Editing a nanobody against a Streptomyces antitoxin

An arginine projecting from a helix is the landmark of the site examined here, with a proline, a valine, a leucine and further basic residues close by. The target is a prevent-host-death family antitoxin from a Streptomyces type II toxin-antitoxin system, possibly a single domain of it, and the binder is a nanobody. All structures and binding outcomes below were predicted from models of the two together, not measured.

Target sequence: METTSGSADDLRSGWSPVLTRVRLKAAHHVVTRHGHAAAVLVPAAWHAQAGGTVTDTITAETAVRGLSDLLDRAQGGEHVAVTHRGKPAAVAVPPEWHAQTTSSAPDDRADTTAQAVTDPT

Starting nanobody: QVQLQESGGGLVQAGGSLRLSCAASGYNIGGYNMAWYRQAPGKEREFVAAISRRGFKLYADSVKGRFTISRDNAKNTVYLQMNSLKPEDTAVYYCAAEGDDAHYFVNYWGQGTQVTVSS

A model of the two together, with the target as the first chain:
Amino acid sequence: METTSGSADDLRSGWSPVLTRVRLKAAHHVVTRHGHAAAVLVPAAWHAQAGGTVTDTITAETAVRGLSDLLDRAQGGEHVAVTHRGKPAAVAVPPEWHAQTTSSAPDDRADTTAQAVTDPT
Amino acid sequence: QVQLQESGGGLVQAGGSLRLSCAASGYNIGGYNMAWYRQAPGKEREFVAAISRRGFKLYADSVKGRFTISRDNAKNTVYLQMNSLKPEDTAVYYCAAEGDDAHYFVNYWGQGTQVTVSS
Repeated sequence: METTSGSADDLRSGWSPVLTRVRLKAAHHVVTRHGHAAAVLVPAAWHAQAGGTVTDTITAETAVRGLSDLLDRAQGGEHVAVTHRGKPAAVAVPPEWHAQTTSSAPDDRADTTAQAVTDPT
Repeated sequence: QVQLQESGGGLVQAGGSLRLSCAASGYNIGGYNMAWYRQAPGKEREFVAAISRRGFKLYADSVKGRFTISRDNAKNTVYLQMNSLKPEDTAVYYCAAEGDDAHYFVNYWGQGTQVTVSS
């Protein structure tokens, strides 16, 4: 799993390259404020497979324009999906949820490969 | 025909520094996001650092604070300054040009440069 990190201020200027790596390279990006994790941007497909539940969906433009509000929502426990051109691109998740979810995933990574579709319709 | 040529690799003691260069030909790097990857023997190629067309920098967590990516568009060259090197940093380092495409993320790869960090 590719993991990067940066401040909220860095993310405002680097929004497009970060979102692109999350969407296309399945990267996880930790967003920090004052040196502490405030949210993690995760791939939408990974989030669904990890059992996450999205509470709201906003555009990439809305997310970057209201980044402080997005981070506050994630720290408050919300999972907020971010769209790119109308399609899910990333989910902003609470850092604590992400840490718990990924700390069990390395030991259970075989279950992500066992999610093959078995319905032949 | 994009060509990327890495240089500056070699043998260095743990705690030492190296600076890698990636000179591009056949295009202007100003139109591309540029990246460094590395591959240790028997392992998959892994992301190290990226720099966007506009200068935004991303690092793998394993190198953050030790490595610095930069670009010089006038010289058509990308750099990786590697400080506080560890034996775990031993790998072949590859330069990559990463662009956007409507349906596909396109990569052009260099031939690689060996970095060996001895304890």

Residues are numbered sequentially along each chain, without an antibody numbering scheme. Every variant was made by editing the best design so far and was compared with it.

L58Q, in the binder's CDR2, was predicted to be deleterious. It put a polar amide in place of a hydrophobic side chain of similar size. Neither the start nor the variant could be placed reliably on the target, so no particular contact explained the result.

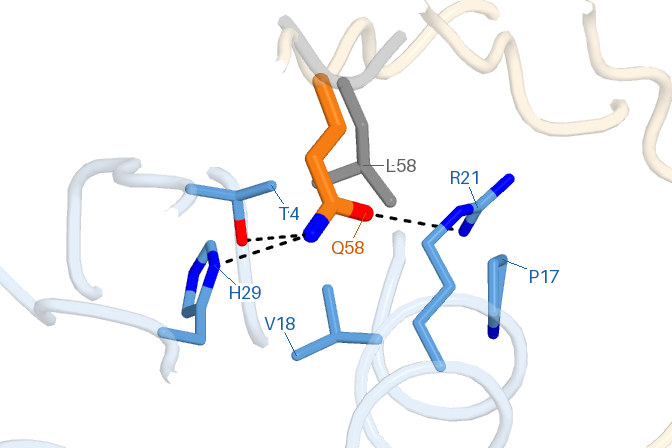
L58Q, with the old side chain in gray, the new one in orange, and target residues T4, P17, V18, R21 and H29 in blue. The close-ups each come from a single predicted structure, whose polar contacts are dashed; the text follows the consensus of the predictions, so the two can differ.

With L58S, predicted binding was weaker. The pose remained uncertain, but serine, like glutamine, gives up leucine's nonpolar surface, which may have been the cost in both cases.

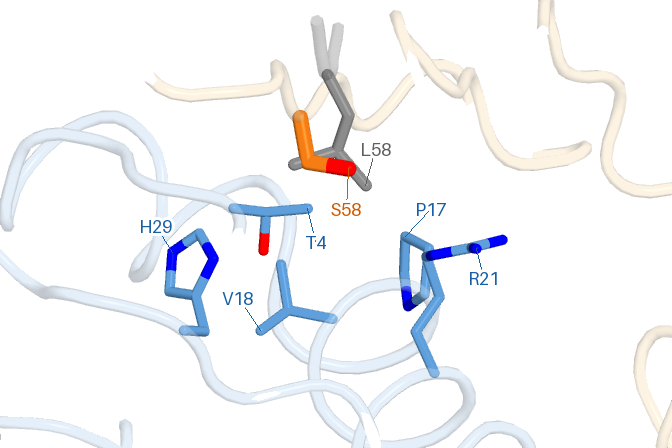
L58S with target residues T4, P17, V18, R21 and H29.

L58T + N107E, pairing a CDR2 edit with one in CDR3, was predicted to diminish binding. It introduced a small polar side chain and a negative charge together. With no dependable pose, this variant alone could not show which was responsible.

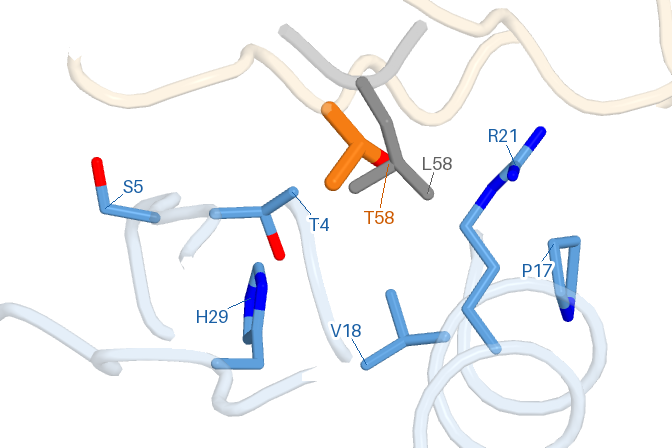
L58T with target residues T4, S5, P17, V18, R21 and H29.

F56L, in CDR2, made the nanobody less likely to bind, by the model. Contacts again could not be assigned. Since leucine is also hydrophobic, the size or flatness of the phenylalanine ring may have mattered.

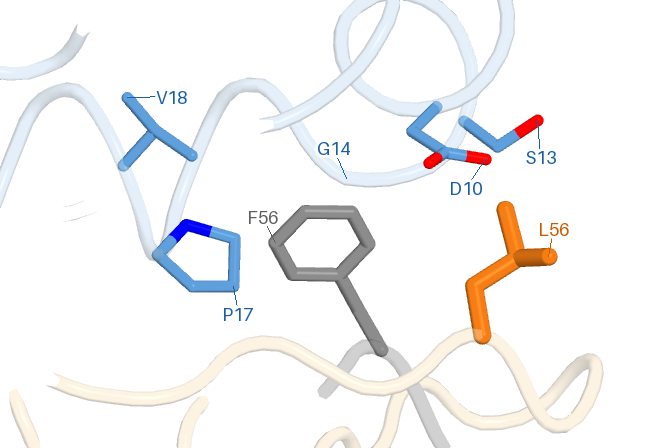
F56L with target residues D10, S13, G14, P17 and V18.

L58V was predicted to destabilize the complex. Valine is nonpolar but shorter than leucine and branched nearer the backbone. Although the pose was unresolved, this suggested that position 58 needed leucine's reach or shape as well as its hydrophobicity.

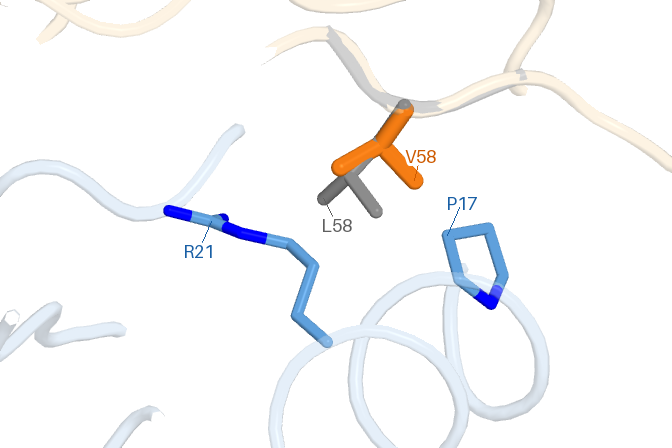
L58V with target residues P17 and R21, the old binder overlaid on the new pose.

For F56T + L58W, predicted binding was weaker. The pair removed an aromatic ring from one CDR2 position and put a larger one at another. No trustworthy pose emerged, and the two effects could not be separated.

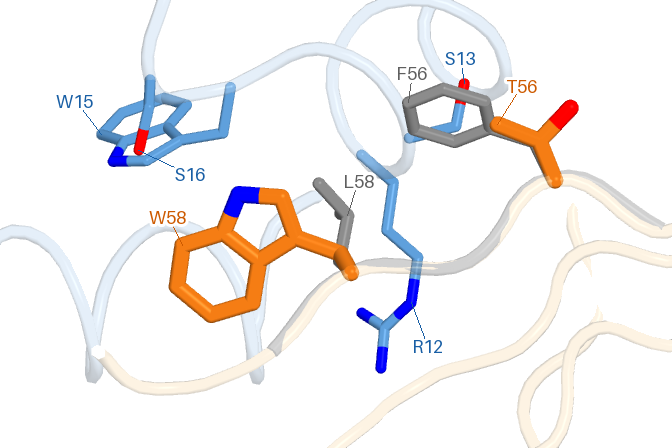
F56T + L58W with target residues R12, S13, W15 and S16, the old binder overlaid on the new pose.

F56H + F105L was predicted to be deleterious. One phenylalanine became a smaller, more polar ring, and the other, in CDR3, became aliphatic. The placement was too uncertain to explain the loss, and the start remained the best design so far.

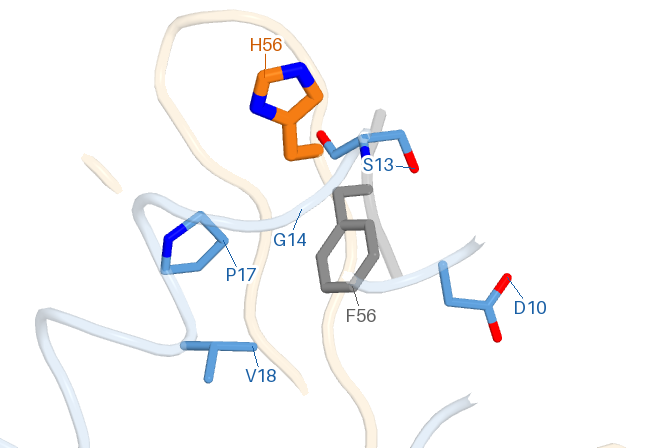
F56H with target residues D10, S13, G14, P17 and V18.

N107E alone was predicted to boost binding greatly and was carried forward. The nanobody now adopted a well-defined pose, yet its E107 made no consistent contact with the target, so direct contacts did not explain the gain. One possibility is longer-range attraction between the added negative charge and the site's basic residues. The result also pointed to L58T as the harmful half of the earlier pair.

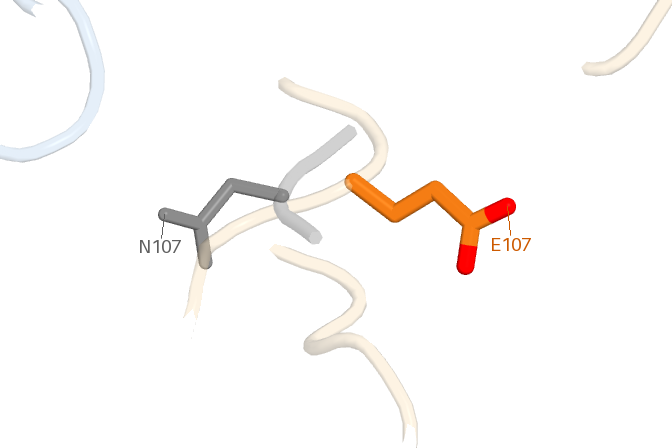
N107E, the old binder overlaid on the new pose, with no target residue near enough to draw.

A102E, in CDR3, was predicted to be beneficial and joined N107E in the best design so far. Alanine and glutamate both rested against target R85, but the pose shifted. Binder F47 gained packing with target E2, binder A50 with target R21, and binder F56 with target V18. Binder L58 left target P17 and binder A60 left target E2, while binder E46 no longer sat near that same acidic residue. An acid beside target R85, the new packing and relief of like-charge repulsion could each have contributed.

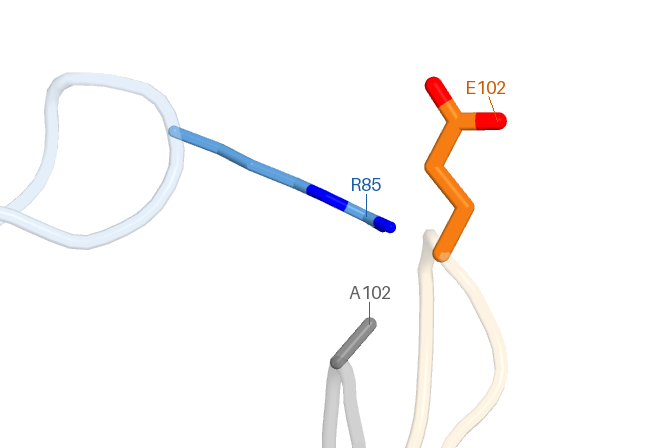
A102E with target residue R85, the old binder overlaid on the new pose.

A35L, in CDR1, was predicted to destabilize the complex severely. The alanine had only grazed target R21, and with leucine the nanobody lost its reliable placement. There was probably too little room for a larger side chain, either beside the arginine or within the nanobody itself.

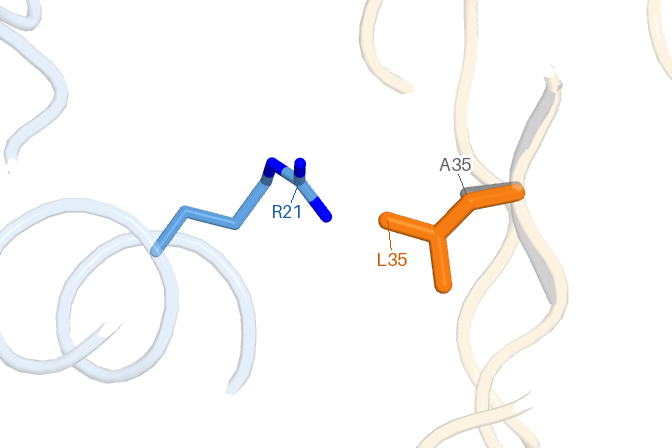
A35L with target residue R21, the variant overlaid on the earlier design's pose.

With Y59L, in CDR2, predicted binding was much weaker. The tyrosine had brushed target T3 and T4, and leucine still brushed T4. So small a change in contact did not account for the loss. The aromatic ring may instead have supported the binder's local structure.

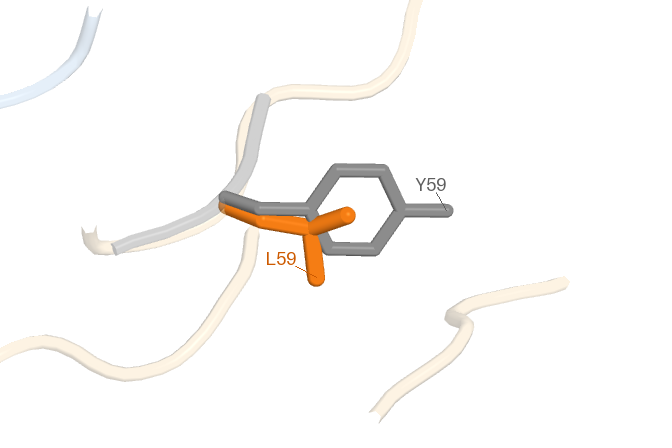
Y59L, with no target residue near enough to draw.

A50W + E102W made the nanobody far less likely to bind, by the model. In CDR2, W50 kept alanine's contact with target R21 and added P17. In CDR3, W102 lay against target R23 and H84, whereas glutamate had met R85. The added bulk or the lost negative charge may have outweighed these new contacts.

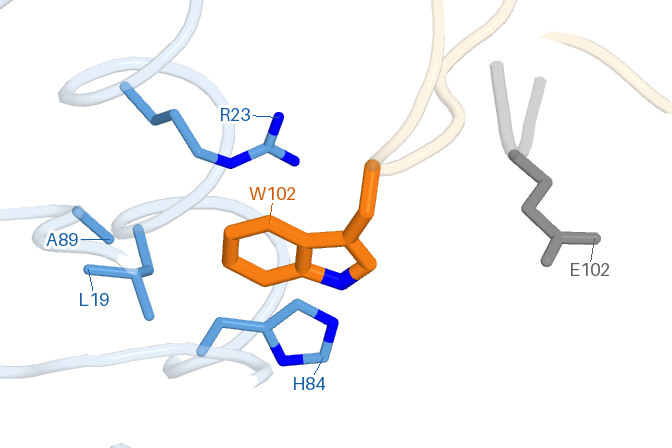
E102W with target residues L19, R23, H84 and A89, the old binder overlaid on the new pose.

F105D + E107A was predicted to diminish binding. In the best design so far, binder F105 lay against target L24 and K25, and binder E107 had come to form a salt bridge with that lysine. After the edits, D105 only skimmed target K25 and A107 had no lasting contact. Binder D61 gained packing and a backbone hydrogen bond with target T3, and binder Y104 met target L24, but binder A50 and E102 lost their packing with target R21 and R85, respectively. Loosening both holds on the lysine was a plausible cost, though neither edit could be singled out.

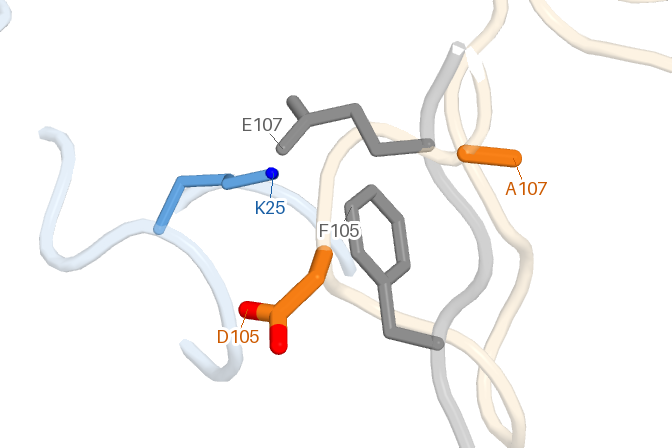
F105D + E107A with target residue K25, the old binder overlaid on the new pose.

A50W alone was predicted to be deleterious. The tryptophan again reached target P17 as well as R21, while binder S52 lost its own contact with the proline. The large ring seemed to gain contact at a neighbor's expense. The loss was milder than with A50W + E102W, suggesting that E102W had added a penalty in that pair.

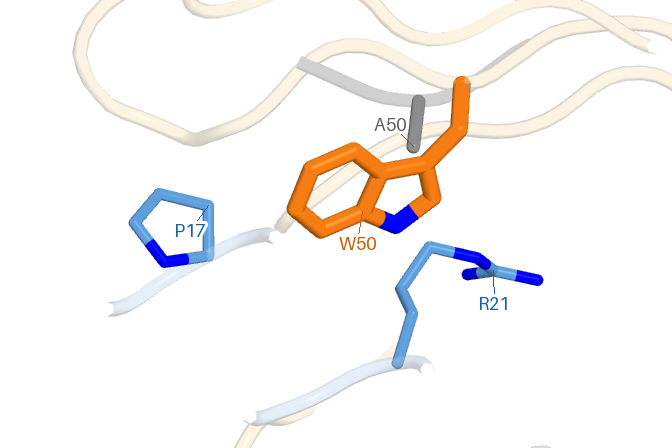
A50W with target residues P17 and R21.

For E102T, predicted binding was weaker. Threonine gave up the packing with target R85 for a glancing contact with H84, and the pose moved. Binder N33 gained a hydrogen bond to target S16, and binder L58 and A60 returned to target P17 and E2. Meanwhile, binder F47, A50 and F56 lost packing with target E2, R21 and P17, respectively. This partly reversed the rearrangement seen with A102E, suggesting that glutamate helped set the orientation of the whole nanobody.

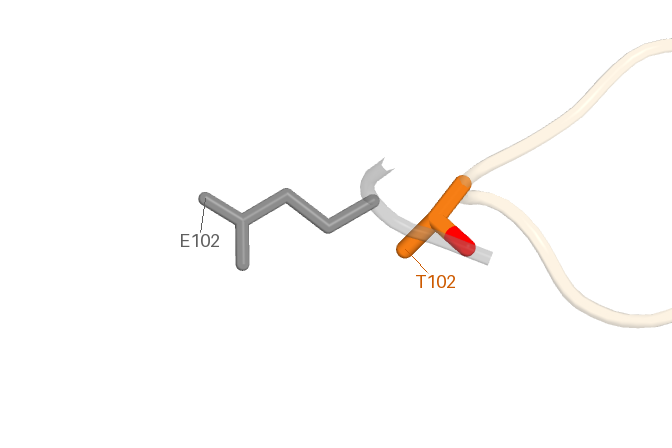
E102T, the old binder overlaid on the new pose, with no target residue near enough to draw.

Y59F + F105D was predicted to stabilize the complex, and both edits were kept. Binder F59 retained the ring that Y59L had removed, lightly touching target T3, T4 and now S5. Binder D105 gave up phenylalanine's packing with target L24 and K25 and found no regular partner. Elsewhere in CDR3, D101 gained a salt bridge with target R23 and a hydrogen bond to target H84, while E102 lost its packing with target R85 and E107 its salt bridge with target K25. The loop appeared to have exchanged one set of contacts for another. Neither edit was tested alone, and F105D had also appeared in an unfavorable pair, so the gain could be assigned only to the combination.

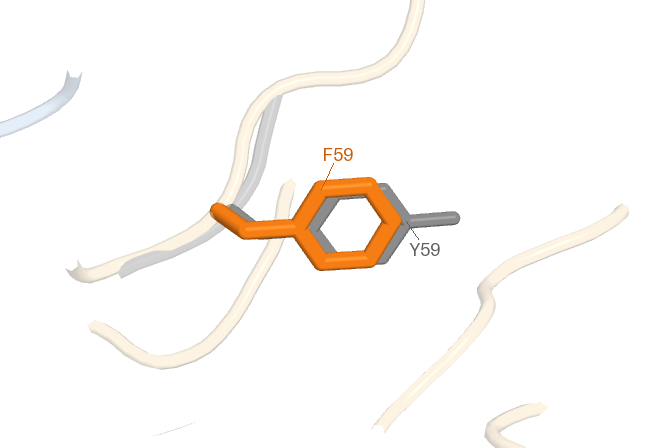
Y59F, with no target residue near enough to draw.

The best design overall carried Y59F + A102E + F105D + N107E. Its predicted binding was much stronger than that of the start, and its interface was modeled with confidence.

Final nanobody: QVQLQESGGGLVQAGGSLRLSCAASGYNIGGYNMAWYRQAPGKEREFVAAISRRGFKLFADSVKGRFTISRDNAKNTVYLQMNSLKPEDTAVYYCAAEGDDEHYDVEYWGQGTQVTVSS

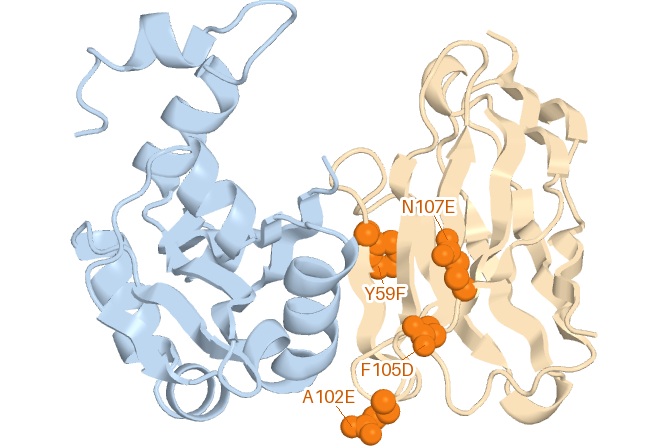
The whole final complex, with the target in pale blue, the binder in pale orange and the side chains that differ from the start as orange spheres.

Taken together, the predictions favored a binder that surrounded target R21 and covered the helix beside it. In the final model, binder Y37 hydrogen-bonded to that arginine, binder F47, A50 and L58 packed around it, and binder E98 formed salt bridges with it and with target K25. Binder F56 spread across target D10, S13, G14, P17 and V18, and binder L58 also met target T4 and V18. Framework residues D61 and K64 hydrogen-bonded to target S5, while binder D101 engaged target R23, H84 and R85. Of these binder positions only 50, 56 and 58 were varied, and the predictions preferred alanine, phenylalanine and leucine, respectively, although the latter two were tested only while the pose was uncertain.

The predictions also favored an aromatic ring at binder position 59 and an acidic CDR3 against this basic site, with glutamate at 102 and 107 even though neither kept its earlier contact. Aspartate at 105 was favored only alongside F59 and with E107 retained. The changes to avoid, by the model, were bulky replacements for the alanines at 35 and 50 near target R21, shorter or polar side chains at 58, loss of the ring at 56 or 59, and removal of the acid at 102 or 107.